# Replacements in a minibinder against a carrier domain-containing protein

The target was a carrier domain-containing protein from the FCB group, or possibly one domain of it: MATGTWEKLRMLVSKQFSIHQRHIKPDTNIYADLGADELDILNLSIRVEETFNIHIPNEKLATLRGRAEGIVALIATLSCEQRPARTLGTLNSQGK

The starting design was a 63-residue minibinder: SGLFKKNGPALIREIRSIAQADDMPGLKRLVGRKAKTPADPPELLLKILEIMREVAAERKAAN

A model of the two together, with the target as the first chain:
Amino acid sequence: MATGTWEKLRMLVSKQFSIHQRHIKPDTNIYADLGADELDILNLSIRVEETFNIHIPNEKLATLRGRAEGIVALIATLSCEQRPARTLGTLNSQGK
Amino acid sequence: SGLFKKNGPALIREIRSIAQADDMPGLKRLVGRKAKTPADPPELLLKILEIMREVAAERKAAN
């Protein structure tokens, strides 16, 4: 797991919910522990997309209601799937 | 869906203005006024998300 991903996510959550980073742990539940509402989840998704240069499909937004470590895993998965890799550049002409 | 039928353009402009100002308290107040039943939230939330993504993209392109 990328340590930088966790630290960046923790800073985003700390800023948005106005809580110290020390209170945000891998098992912290954004919805249940931080009292996030529907709009907070949407705003967090935008900040994550901007920070990590990814797109979060609407059907994956529910992940942001859960534990912080689950969000890190989602970011890692999407970053890998959406990364412009050198080998993928060779295959772009095939419409994939 | 009736929420956007009569007041759609004005509501969209208001949501966009709030998003551009990064005013989450204002957005929560607006939603509290407009989303009076559970049947309204999915359409409204999806439109808000669409607008927020547009504003974020505009912010990135301008800088």

The site was mostly helical, with the target's hydrophobic L39, L42 and I46 lying among its acidic D37, E38, D40, E49 and E50, its basic R47 and several asparagines. The binder faced it mainly with helices 2 and 3.

Nothing was measured in a laboratory: the structures were predicted, and each effect was judged by a computed interface score. Each step was compared with the parent sequence, the best design up to that point. Residues below are the binder's unless assigned to the target.

## Step 1: G32P

G32, in helix 2, had no consistent contact with the target. Predicted binding was essentially unchanged, so the parent sequence was kept. Proline made no steady contact either, and its usual disruption of helices seemed to matter little here.

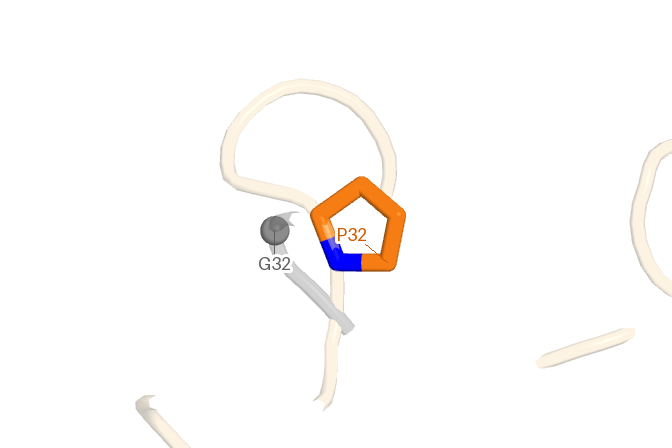
G32P, with no target residue near enough to draw; close-ups show old side chains in gray, new ones in orange and target residues in blue. Only one of the repeated predictions is pictured each time, with dashes for its possible hydrogen bonds; a bond that most other predictions lack is treated as absent in the text.

## Step 2: M24W/R53E/K60D

M24, in helix 2, lay against target L39 and N43. In helix 3, R53 touched target I46, formed a salt bridge with target E49, and hydrogen-bonded to the target's N58 and I56 backbone, while K60 hydrogen-bonded to target N53. The set was dropped after a large predicted loss. The binder could not be placed reliably; new acids facing an acidic surface, or tryptophan's bulk, may have been responsible.

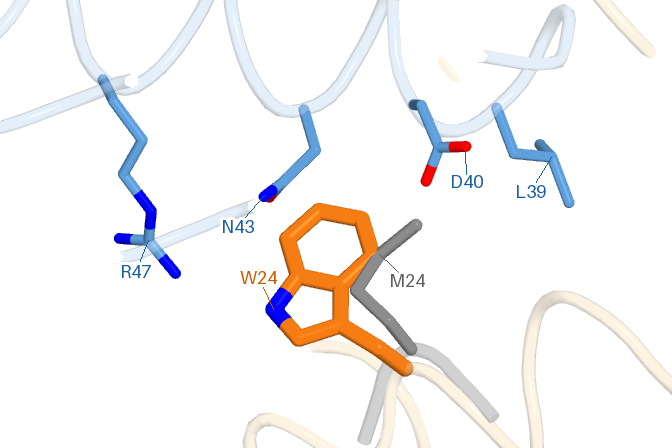
M24W overlaid on the parent pose, with target L39, D40, N43 and R47.

## Step 3: K28A/V31Q/L46I

In helix 2, K28 formed salt bridges with target D37 and D40 and joined V31 against target L39. L46, in helix 3, grazed target N58. The variant was far inferior by the score and was discarded. No dependable pose emerged, possibly because charge pairing and hydrophobic cover were removed together.

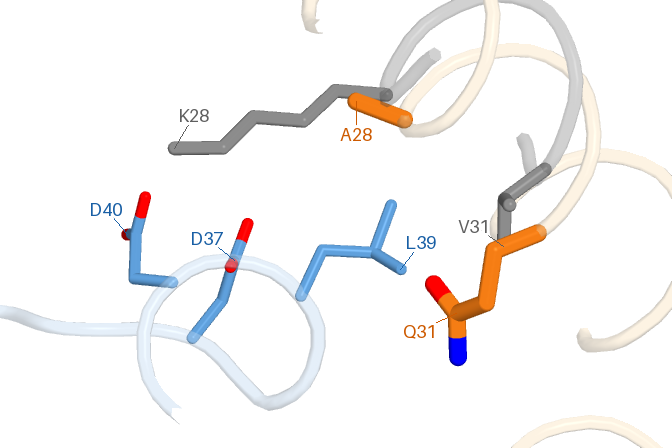
K28A/V31Q with target D37, L39 and D40.

## Step 4: M24Q

M24 rested on target L39 and N43. Glutamine reduced predicted binding, so methionine stayed. Q24 only brushed target N43, and M52 lost target L42, although L46 gained packing against target N58 and L49 against target I46. A polar amide was probably a poorer partner than methionine for target L39.

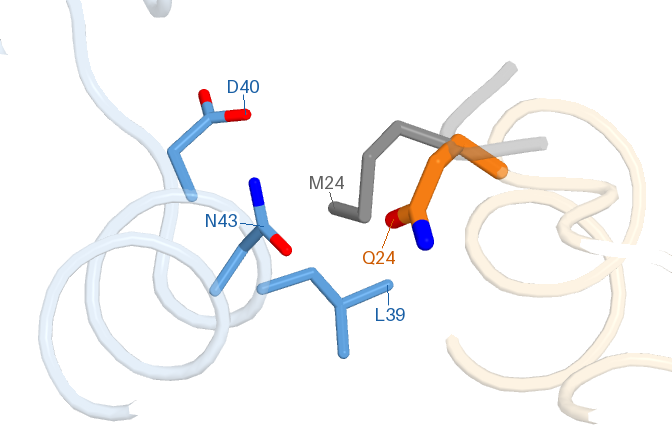
M24Q with target L39, D40 and N43.

## Step 5: I18L

I18, in helix 1, made no lasting target contact. Predicted binding improved, and I18L entered the parent sequence. Leucine also stayed off the interface, but L45 gained contact with target L39 as L27 lost it. The differently branched side chain may have adjusted how the binder's helices sat together.

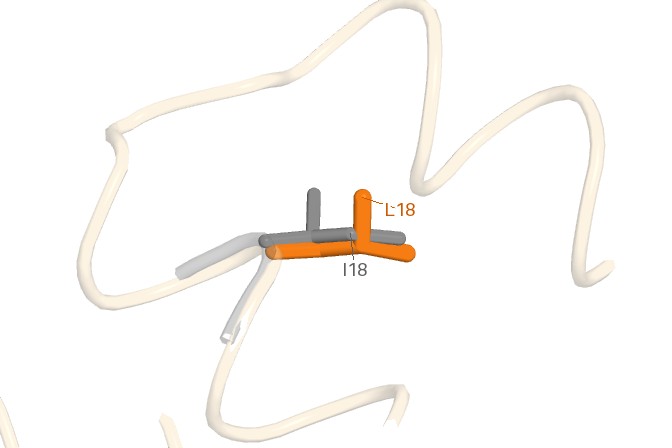
I18L, with no target residue close enough to show.

## Step 6: D22Q/L45G/R53T

The loop residue D22 paired with target R47, and L45, in helix 3, lay against target E38, L39 and L42. R53 engaged target I46, E49, I56 and N58. The combination was computed to be strongly unfavorable and was set aside. Its placement was uncertain, plausibly because it removed both salt-bridging charges and a central hydrophobic side chain.

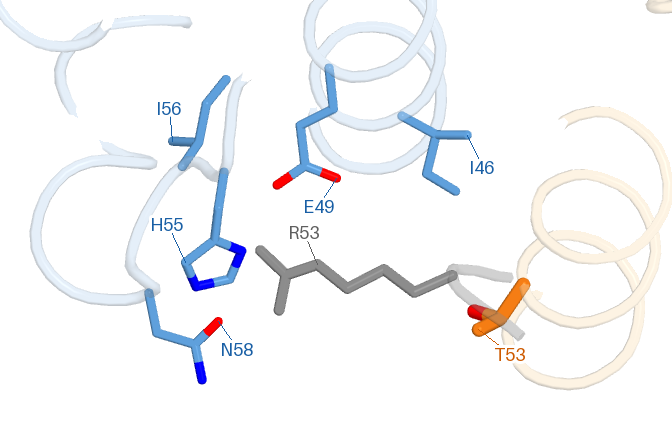
R53T with target I46, E49, H55, I56 and N58.

## Step 7: K28R/R53E/A56V

K28 contacted target D37, L39 and D40, R53 held its network around target E49, and A56, in helix 3, touched target E50. Expected to be a much weaker binder, the variant was not kept. It had no trustworthy pose. Repulsion between E53 and target E49 would fit step 2, although neither step isolated that replacement.

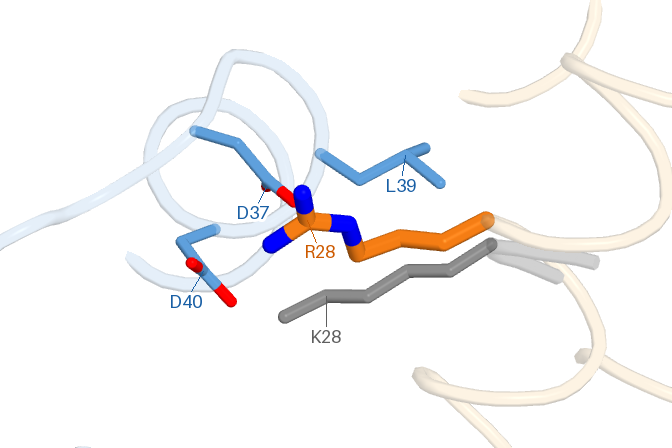
K28R overlaid on the parent pose, with target D37, L39 and D40.

## Step 8: L49P

L49 sat within helix 3, against target L42. Predicted binding was sharply reduced, and leucine was retained. Proline still reached target L42, but K28 lost its salt bridge to target D37, and L45 lost target E38 and L39. Lacking a backbone amide hydrogen, proline probably distorted the helix and disturbed the wider interface.

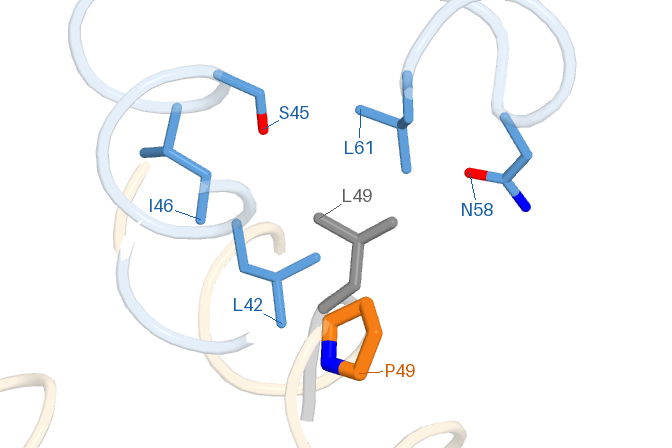
L49P with target L42, S45, I46, N58 and L61.

## Step 9: P41R

P41, early in helix 3, had no regular partner on the target. Arginine brought a predicted gain and was carried forward. R41 formed a salt bridge with target E38, which likely helped by adding a complementary charge beside the hydrophobic patch.

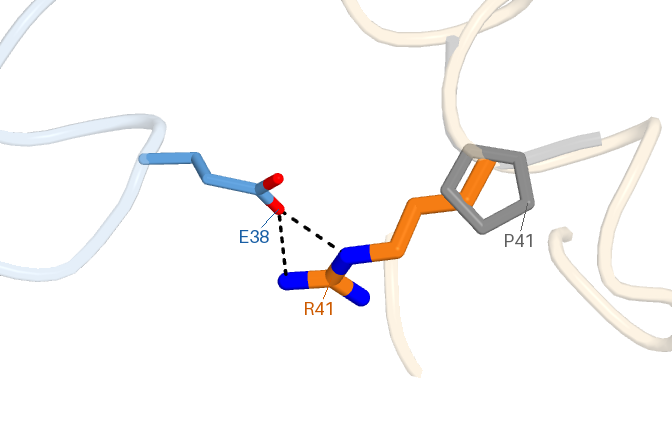
P41R with target E38.

## Step 10: G2N/A19V/L46M

G2, in a loop, and A19, in helix 1, lacked steady target contacts, while L46 only skimmed target N58. The variant was superior by the score and became the parent sequence. The new residues engaged the target no more than the old ones, and V31 lost its contact with target L39. The contacts did not explain the gain, and no single replacement could be credited.

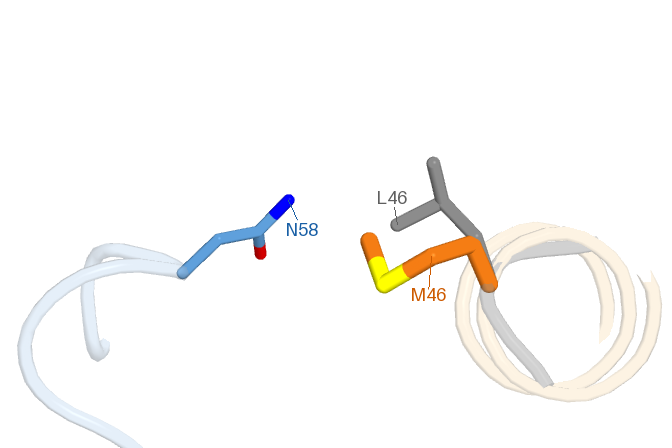
L46M with target N58.

## Step 11: I48V

I48, in helix 3, leaned on target L39. The replacement was computed to be about neutral and was not adopted. Valine kept that contact and V31 regained its own with target L39, perhaps offsetting the smaller side chain.

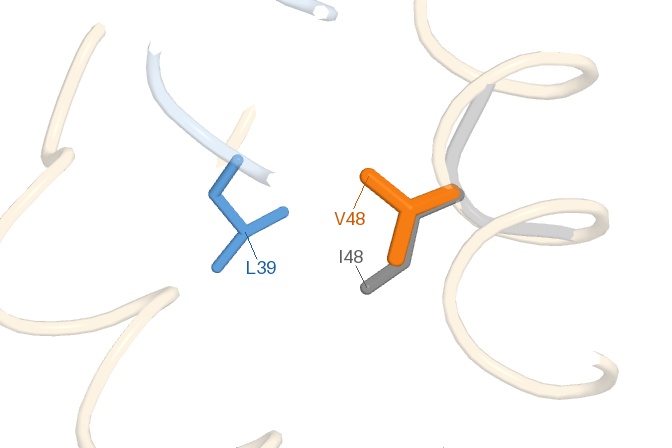
I48V with target L39.

## Step 12: K6E

K6 lay in a loop without stable target contacts. Reversing its charge left predicted binding much the same, and lysine stayed. Glutamate found no target partner either, which probably explained the tolerance.

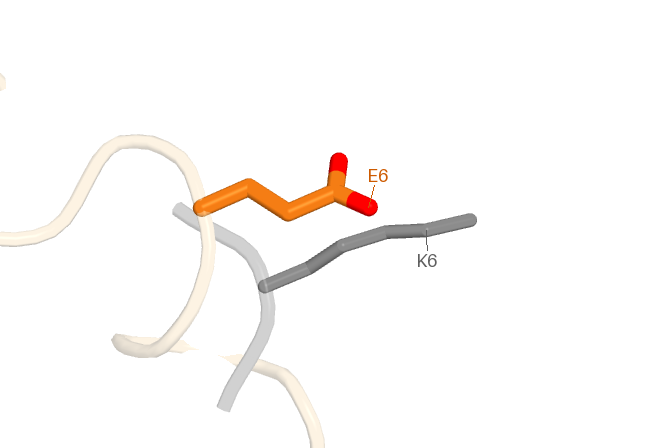
K6E, with no target residue within drawing range.

## Step 13: K28R/L45K/M52V

K28 bridged target D37 and D40 and touched target L39. L45 covered target E38, L39 and L42, and M52, also in helix 3, covered target L42, N43 and I46. A large predicted loss ruled the set out, and its binding geometry was unresolved. A charge at 45 and a shorter, branched residue at 52 may have spoiled the hydrophobic packing, though K28R could also have contributed.

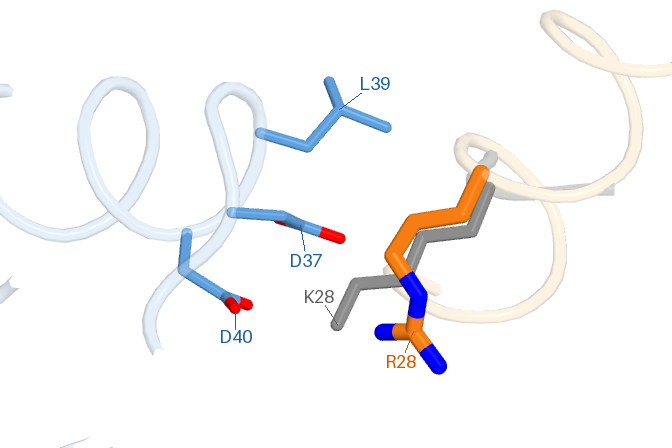
K28R superimposed on the parent pose, beside target D37, L39 and D40.

## Step 14: R33K

R33, in helix 2, had no persistent target contact. The variant was about level by the score, so the parent sequence stood. Lysine preserved the charge and likewise left the target alone.

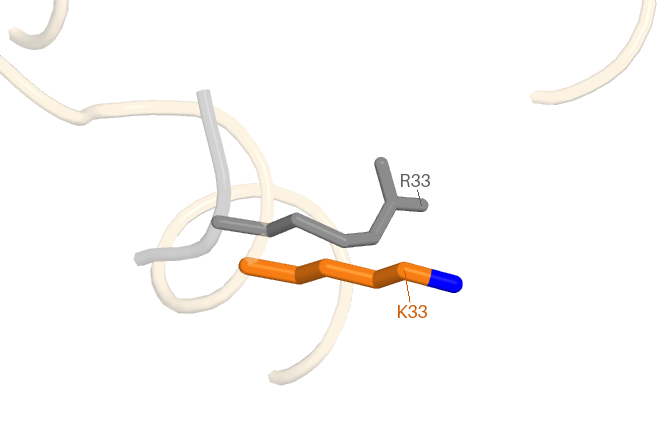
R33K, with no target residue near enough to appear.

## Step 15: Q20R

Q20, in helix 1, did not steadily engage the target. There was no clear predicted gain or loss, and glutamine remained. Unlike R41, this arginine formed no salt bridge with the target, suggesting that added positive charge needed a partner within reach.

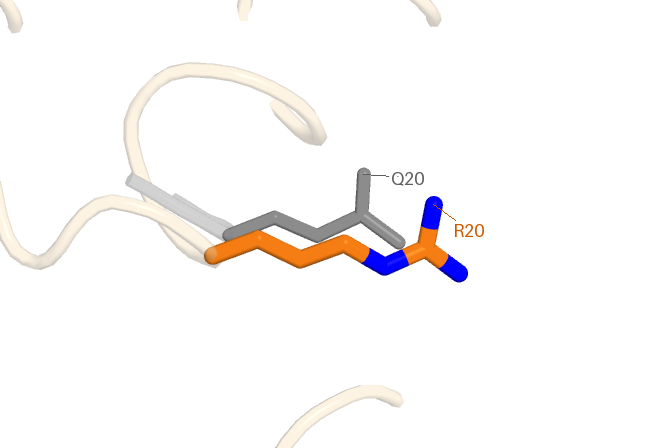
Q20R, with no target residue close enough to draw.

## Step 16: Q20R/P42A/E50Q

Like Q20, the helix 3 residues P42 and E50 had no sustained target contacts. Together the replacements were computed to be roughly neutral, and none was kept. The new residues also stayed out of the interface, the likely reason for so little effect.

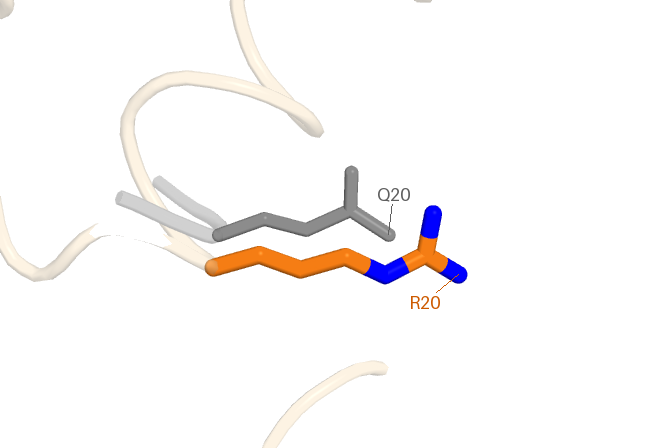
Q20R in the combined variant, with no target residue in drawing range.

## Step 17: T37S

T37 occupied a loop and had no consistent target partner. Predicted binding was effectively unchanged, leaving the parent sequence in place. Serine added no contact, and the missing methyl group appeared unimportant.

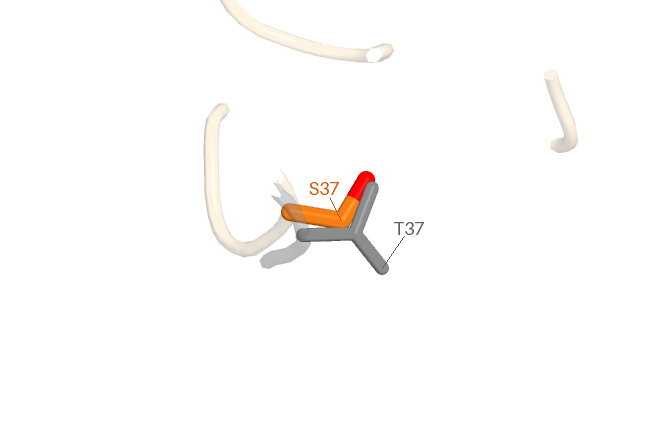
T37S, with no target residue near enough to show.

## The best design and what the target favored

The best design came from step 10, carried G2N/I18L/A19V/P41R/L46M, and had a confidently modelled interface. It was far superior to the start by the score: SNLFKKNGPALIREIRSLVQADDMPGLKRLVGRKAKTPADRPELLMKILEIMREVAAERKAAN

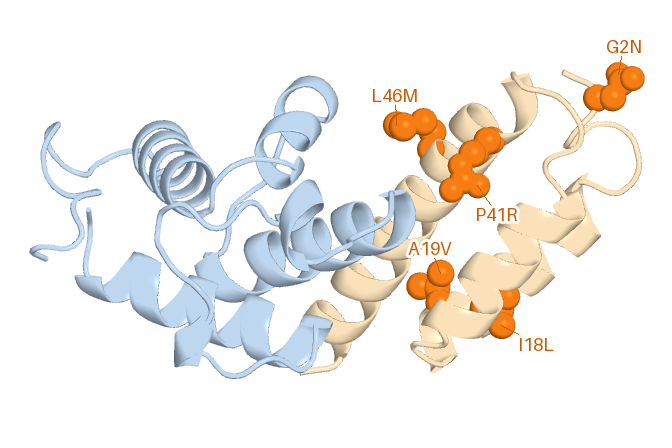
The final complex, with the target pale blue, the binder pale orange and side chains that differ from the start as orange spheres.

The predictions favored a hydrophobic center, with M24, L45, I48, L49 and M52 covering target L39, L42 and I46. Single replacements supported methionine over glutamine at 24 and leucine over proline at 49, while 48 accepted valine. Changes with little or no target contact also helped, namely I18L and the group G2N/A19V/L46M.

Around that center, the predictions favored complementary charges: K28 with target D37 and D40, R41 with target E38, R53 with target E49, and D22 with target R47. R53 and K60 also supplied hydrogen bonds. Of these residues, only R41 was tested alone.

The predictions argued against proline in the middle of helix 3, polar residues over the hydrophobic patch, and combinations that removed or reversed the paired charges.